The target was TsaE, a tRNA threonylcarbamoyladenosine biosynthesis protein from Bacteroidia: MGDGTVFALYGDMGVGKTTLIKAICKELGVEETVTSPTFAIVNEYSLPDGAPVYHFDCYRVEKLEELVDLGFEEYVYSDALCFIEWPELVEPLLPEGTVKVTIRGRDNGSRVVDINR

The starting design was a 67-residue minibinder: SRFEREYRRVKPELERALRSGDRRAFRRMKRKVRAAVLKEIPSSIQKPALAALLIAATAFELGIPLQ

The two are predicted to dock like this:
Amino acid sequence: MGDGTVFALYGDMGVGKTTLIKAICKELGVEETVTSPTFAIVNEYSLPDGAPVYHFDCYRVEKLEELVDLGFEEYVYSDALCFIEWPELVEPLLPEGTVKVTIRGRDNGSRVVDINR
Amino acid sequence: SRFEREYRRVKPELERALRSGDRRAFRRMKRKVRAAVLKEIPSSIQKPALAALLIAATAFELGIPLQ
Repeated sequence: MGDGTVFALYGDMGVGKTTLIKAICKELGVEETVTSPTFAIVNEYSLPDGAPVYHFDCYRVEKLEELVDLGFEEYVYSDALCFIEWPELVEPLLPEGTVKVTIRGRDNGSRVVDINR
Repeated sequence: SRFEREYRRVKPELERALRSGDRRAFRRMKRKVRAAVLKEIPSSIQKPALAALLIAATAFELGIPLQ
């Protein structure tokens, strides 16, 4: 299924993962305020046509079964856009075709975004 | 991958459009990204999201907020 509707974002704390997700969502026409769902694990936004966008932050998740119990697989196999911050723990659950986005900081303060499809 | 190579190839032109602040140049570059870089990608599911990612990533690297 994974036709690239799932985007896994890697990078250190403070590198700008949420900032990048905000920019992507703005380009897509999302009007809601996009913020990291850190404590809630997942936030939902709407595209202009009403289709859902799911935004996960897995930073505080300690065990994979917490995401299984949340129904994570239902989200990532739903054909909705999914943006996942801190995806390391959930990698076994990610669909084939997940787009991996890595943000790295440079010594001069600039950022580099690598996109692997 | 081929996607990554094509993105790198068009990226300098996208950067120039973003730095210029010229909204017409930016709109042309967005269309070019979709037409040239993403032509092998099915348009119905992935193409709008990947185009948004490429544009946002380029602006993000430059420190330029999207309008």

The site lay between a target helix, running through T19, L20, A23, I24, E27 and L28, and strands carrying T5, F7, L81 and R111 to I115. The binder laid its third helix along this largely hydrophobic surface, from A49 to E61. The preceding loop, with I45 and Q46, met the target's N-terminal residues, while K30 in the second helix formed a salt bridge with target E27.

All structures and binding effects here were computed, and none was measured in an experiment. Mutations were made in the binder, and each design was compared with the parent sequence, meaning the best one found up to that point.

With K30Y+L53V, the binder was predicted to bind the target less well. Tyrosine gave up the lysine's salt bridge and only grazed target E27, which binder I55 also stopped touching. The shorter valine still reached target F7 and I24, but no longer V101 or I115. Either change could have been responsible, and neither was kept.

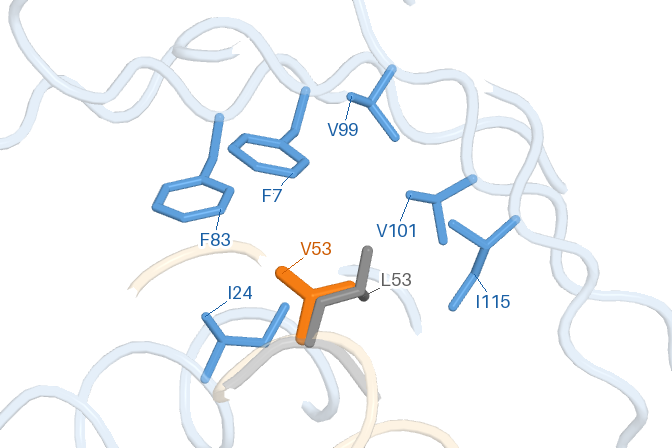
L53V near target F7, I24, V101 and I115, with the old side chain in gray, the new one in orange and target residues in blue. Dashes in these pictures mark polar contacts in a single prediction; the text follows the consensus of the predictions, so the two can differ.

The Q46K+A56F variant showed about the same predicted binding as its parent. Lysine traded the glutamine's hydrogen bond to target R117 for bonds to the backbone of G2 and G4. Phenylalanine kept the alanine's contacts with target A23 and I24 and extended to E27. Gains and losses elsewhere may have balanced out too, and the parent sequence stayed as it was.

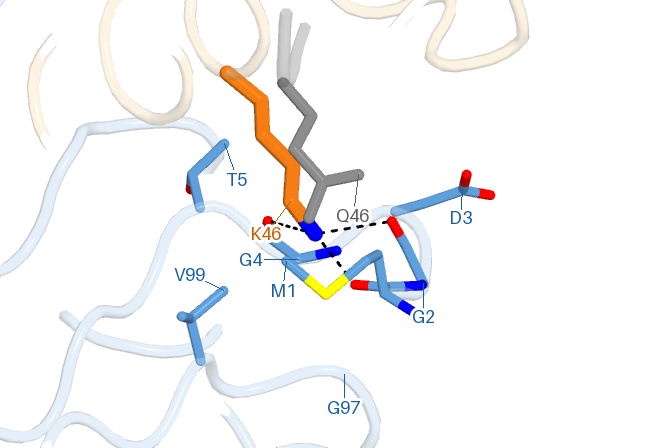
Q46K beside the target's N-terminal residues, M1 to T5.

Set against the parent sequence, R9E+I45V came out roughly level in the model. Position 9, in the first helix, had no lasting contact with the target under either charge, and valine rested on target T5 as isoleucine had. Binder F3 and L50 lost some packing, apparently at little cost. The pair was not carried forward.

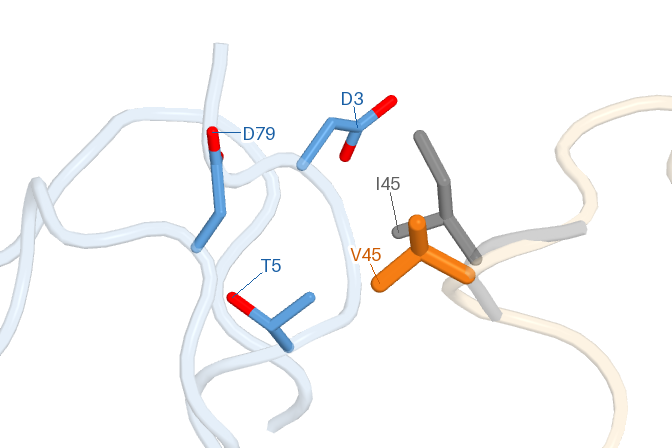
I45V with target D3, T5 and D79.

Once the binder acquired E61P, the complex was expected to be far less stable. The glutamate, late in the third helix, had packed against target V112 and V113 and hydrogen-bonded to the V113 backbone. Proline could not make that bond and only brushed R111 and V113. Its ring may also have distorted the helix, since neighboring F60 lost contact with target I103.

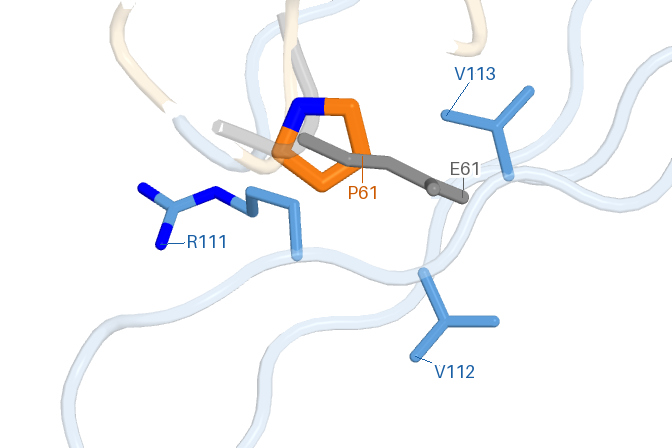
E61P opposite target R111, V112 and V113.

The E4K+I45M variant was predicted to associate much less readily than the parent sequence. Beforehand, binder E4 had lightly touched target I115 and N116, and I45 had sat on T5. Afterward, the model could not place the binder reliably, so there were no new contacts to interpret and no way to separate the charge reversal from the longer, more flexible methionine.

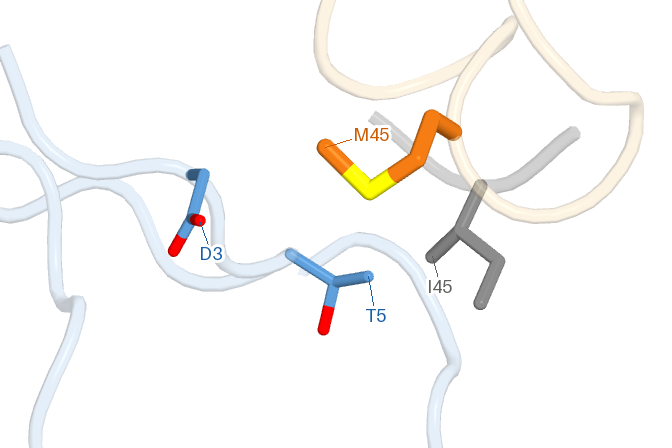
I45M with target D3 and T5.

Given Y7F+L53S, the binder was predicted to bind better. Binder Y7 had only skimmed target I115, and phenylalanine made no consistent contact. Serine kept just I24 from the leucine's patch of target F7, I24, V101 and I115, while binder I45 picked up target L47. Losing hydrophobic packing usually hurts, so the contacts did not explain the gain, and neither mutation could be credited alone. This design became the parent sequence.

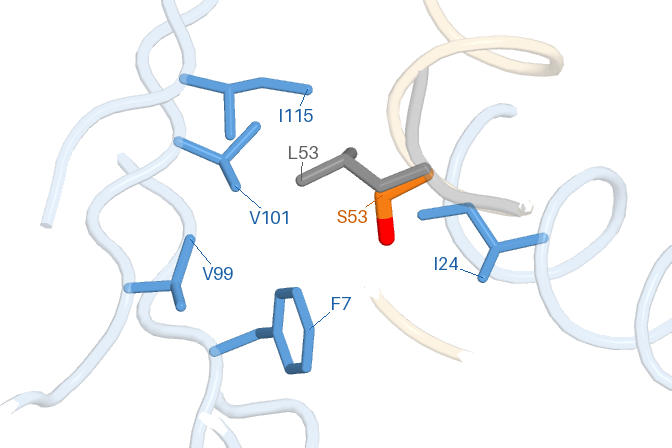
L53S facing target F7, I24, V99, V101 and I115.

The S44G variant showed improved binding in the model. Neither serine nor glycine at this loop position made steady contact with the target, and the only gain was distant, with binder F3 returning to target I115. Glycine allows backbone angles that other residues find costly, so it may have eased the turn leading into I45 and Q46. S44G joined Y7F+L53S in the parent sequence.

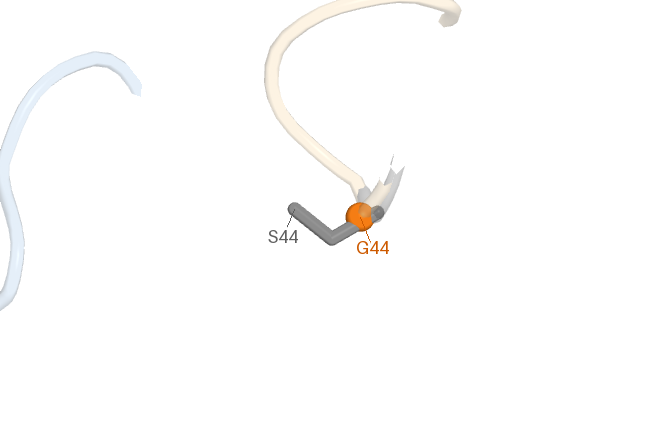
S44G, with no target residue close enough to be shown.

K30E+Q46R fell far behind that new parent in predicted binding. The parent had a salt bridge from K30 to target E27, and its Q46 lay against target D3, G4 and T5, hydrogen-bonding to the D3 backbone. The variant gave no dependable binding arrangement. Repulsion between the new glutamate and E27 was a plausible cause, although the long arginine could also have contributed.

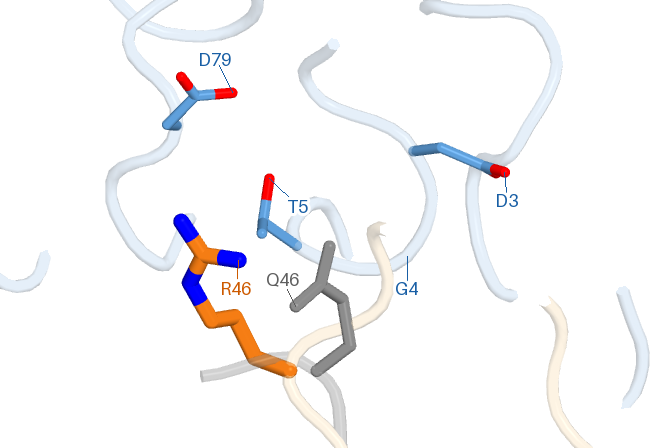
Q46R near target D3, G4, T5 and D79, with the variant overlaid on the earlier design's pose.

With E61D in the binder, the modelled complex was much less stable. Aspartate preserved both the charge and the hydrogen bond to the backbone of target V113, but lost the packing against V112 and V113. Binder L50 and A57 gained contacts, while F3 lost one. The glutamate's extra methylene seemed to matter, perhaps by letting it lie along the strand while making its bond.

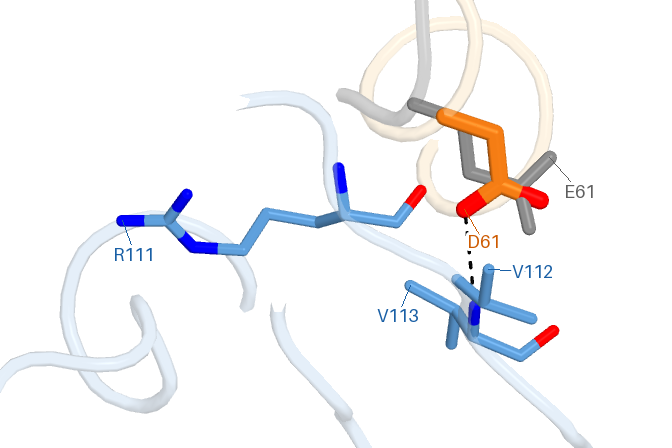
E61D alongside target R111, V112 and V113.

The K30R+A52L variant was computed to engage the target far less readily, and no trustworthy complex emerged. In the parent, K30 paired with target E27, and A52 sat against E27 and L28. Arginine retained the positive charge but changed its shape and reach, while leucine added bulk where a methyl group had already touched the target helix. Crowding around E27 was possible, but the mutations were not tested separately.

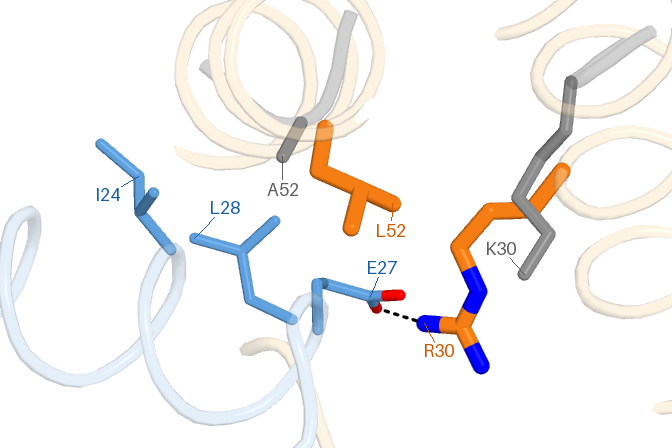
K30R+A52L around target I24, E27 and L28.

When A57M was made, predicted binding became much worse. The alanine, in the third helix, had touched only target V113. Methionine reached L20 and I115 as well, and binder L50 regained target F7. More contact did not mean a better fit: the larger side chain may have kept the helix from settling closely into the site.

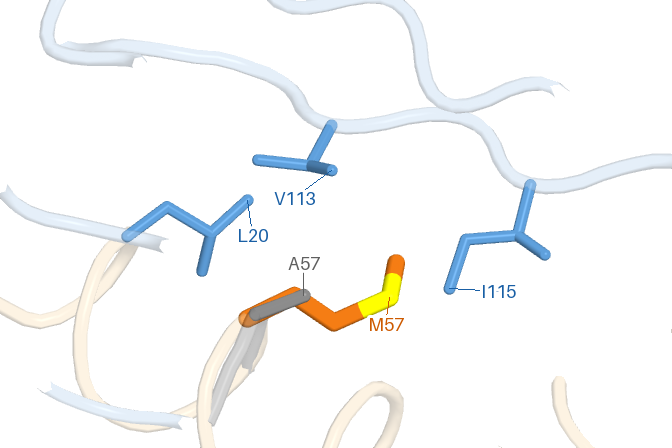
A57M among target L20, V113 and I115.

The A49V variant showed poorer predicted binding. Valine retained the alanine's contacts with target F7 and L81 and added L28. Elsewhere, binder L66 gained target A23, but I45 lost L47 and E4 lost a hydrogen bond to the R117 backbone. A branched side chain may have been awkward here, and valine also favors helices less than alanine does.

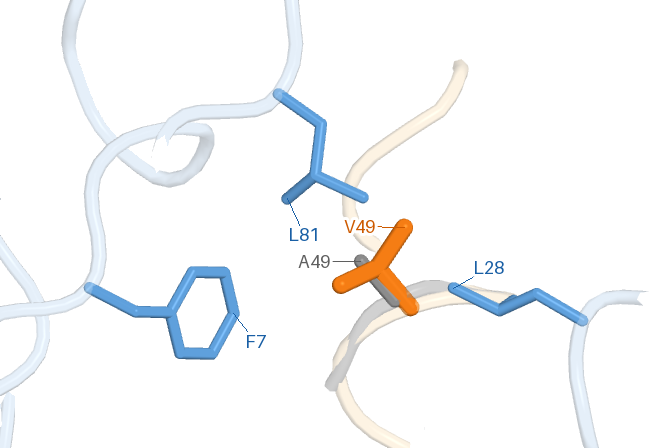
A49V next to target F7, L28 and L81.

Compared with the parent sequence, Q46N came out ahead in predicted binding. The shorter amide kept the hydrogen bond to the backbone of target D3 and now touched L81, while the residue's own backbone bonded to T5. Binder R34 gained a salt bridge with target E27, K30 packed against that same glutamate, and I45 reached V99, although F3 and E4 lost contacts. Asparagine seemed to seat the loop more snugly, and it was added to the parent sequence.

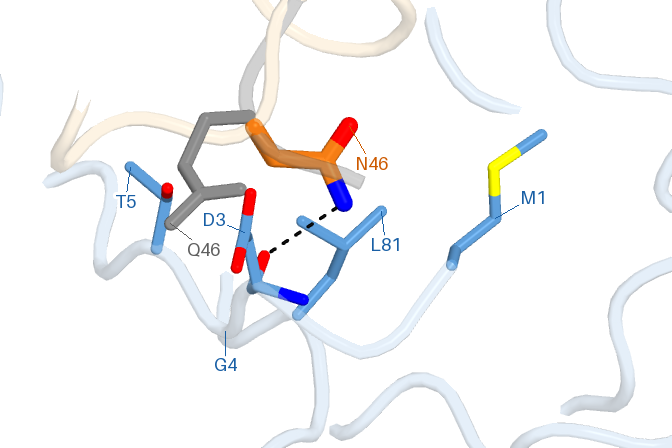
Q46N with target D3, G4, T5 and L81.

After the binder took on N46I, the complex was predicted to be far less stable. Isoleucine packed against target T5 and L81, but the hydrogen bonds to D3 and T5 disappeared and the binder adopted a different pose. A hydrocarbon side chain could not replace the amide's bond, which suggested that this polar link helped position the loop.

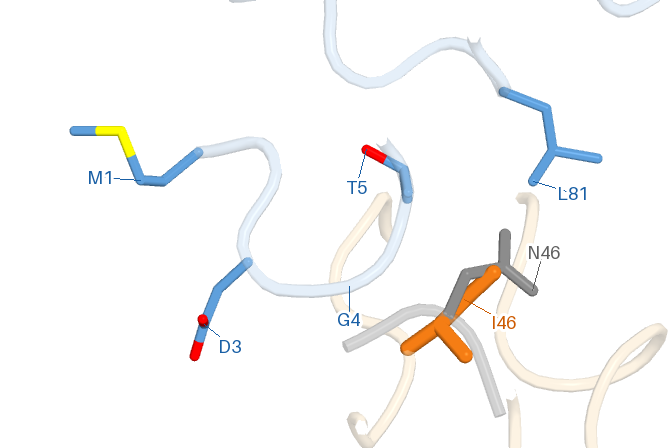
N46I near target D3, G4, T5 and L81.

The L50A+A57Y variant was expected to associate much less readily than its parent. Binder L50 had been only lightly touching target F7 and I115, and alanine made no lasting contact. Tyrosine spread beyond target V113 to L20, I24, V101 and I115, while the loop lost its hold on T5. Together with A57M, this pointed to too much bulk at position 57, though L50A may have shared the blame.

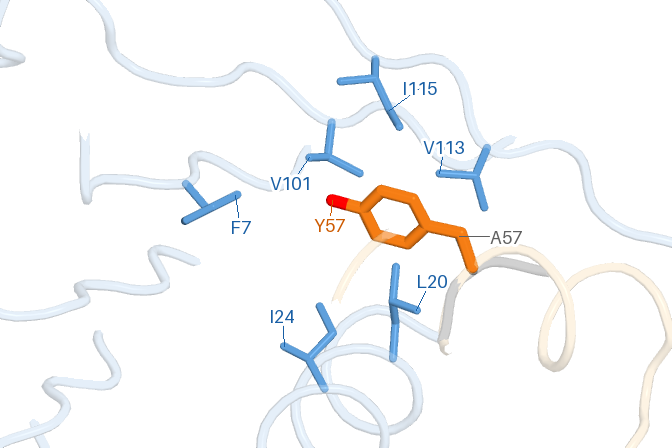
A57Y amid target L20, I24, V101, V113 and I115.

With K30H, the binder was predicted to bind far less well. Lysine had both packed against target E27 and formed a salt bridge with it. Histidine, shorter and mostly uncharged at neutral pH, offered only a hydrogen bond. The binder shifted, and its I45 and N46 lost contacts with target T5, suggesting that the lysine helped hold the whole interface in register.

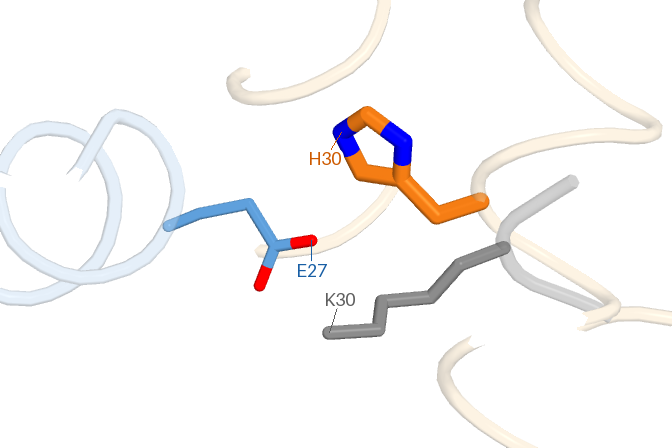
K30H opposite target E27.

E61D, now made in the parent carrying N46, again showed much poorer predicted binding. As before, aspartate kept the bond to the backbone of target V113 and lost the packing on V112 and V113. The loop also rearranged, with binder G44 and N46 forming backbone hydrogen bonds to target G4 while I45 left T5. These new bonds apparently did not compensate.

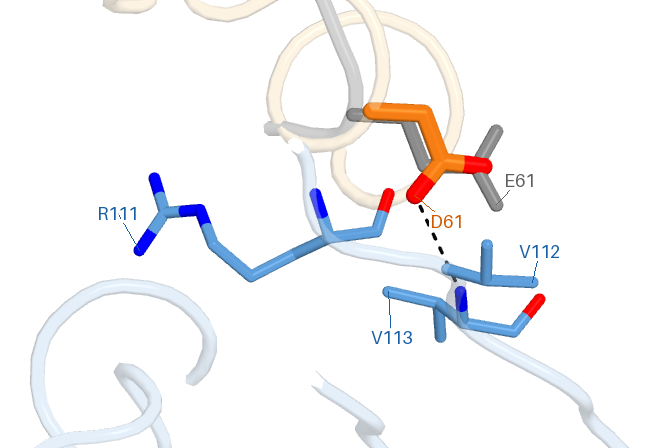
E61D in the N46 background, beside target R111, V112 and V113.

The best design overall therefore carried Y7F+S44G+Q46N+L53S. Its predicted binding was far better than that of the starting design, and its interface was modelled with confidence.

Its sequence was: SRFEREFRRVKPELERALRSGDRRAFRRMKRKVRAAVLKEIPSGINKPALAASLIAATAFELGIPLQ

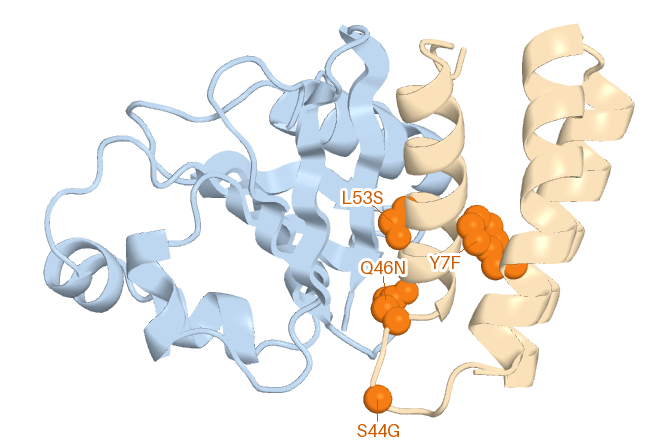
The final complex, with the target in pale blue, the binder in pale orange and the side chains that differ from the start as orange spheres.

For this target, the predictions favored a helix presenting mostly small side chains to the hydrophobic surface. Binder A49 sat on target F7 and L81, and A57 on V113, and enlarging either hurt despite adding contacts. A52 lay against target E27 and L28, and S53 against I24, though their alternatives were judged only in pairs. Position 56 tolerated phenylalanine alongside Q46K. The large anchor was F60, never mutated, which spanned target G16, T19, L20, I103, R111 and V113.

Around that helix, the predictions favored polar side chains of the right length: lysine at 30 for target E27, supported by R34, and glutamate at 61 to both pack on the strand and bond to the V113 backbone. In the loop they favored glycine at 44, a branched hydrophobic residue at 45 over target T5, and asparagine at 46 for the D3 backbone. They argued against replacing K30, putting aspartate or proline at 61, making 46 hydrophobic, or adding bulk at 49 or 57 simply to touch more of the target.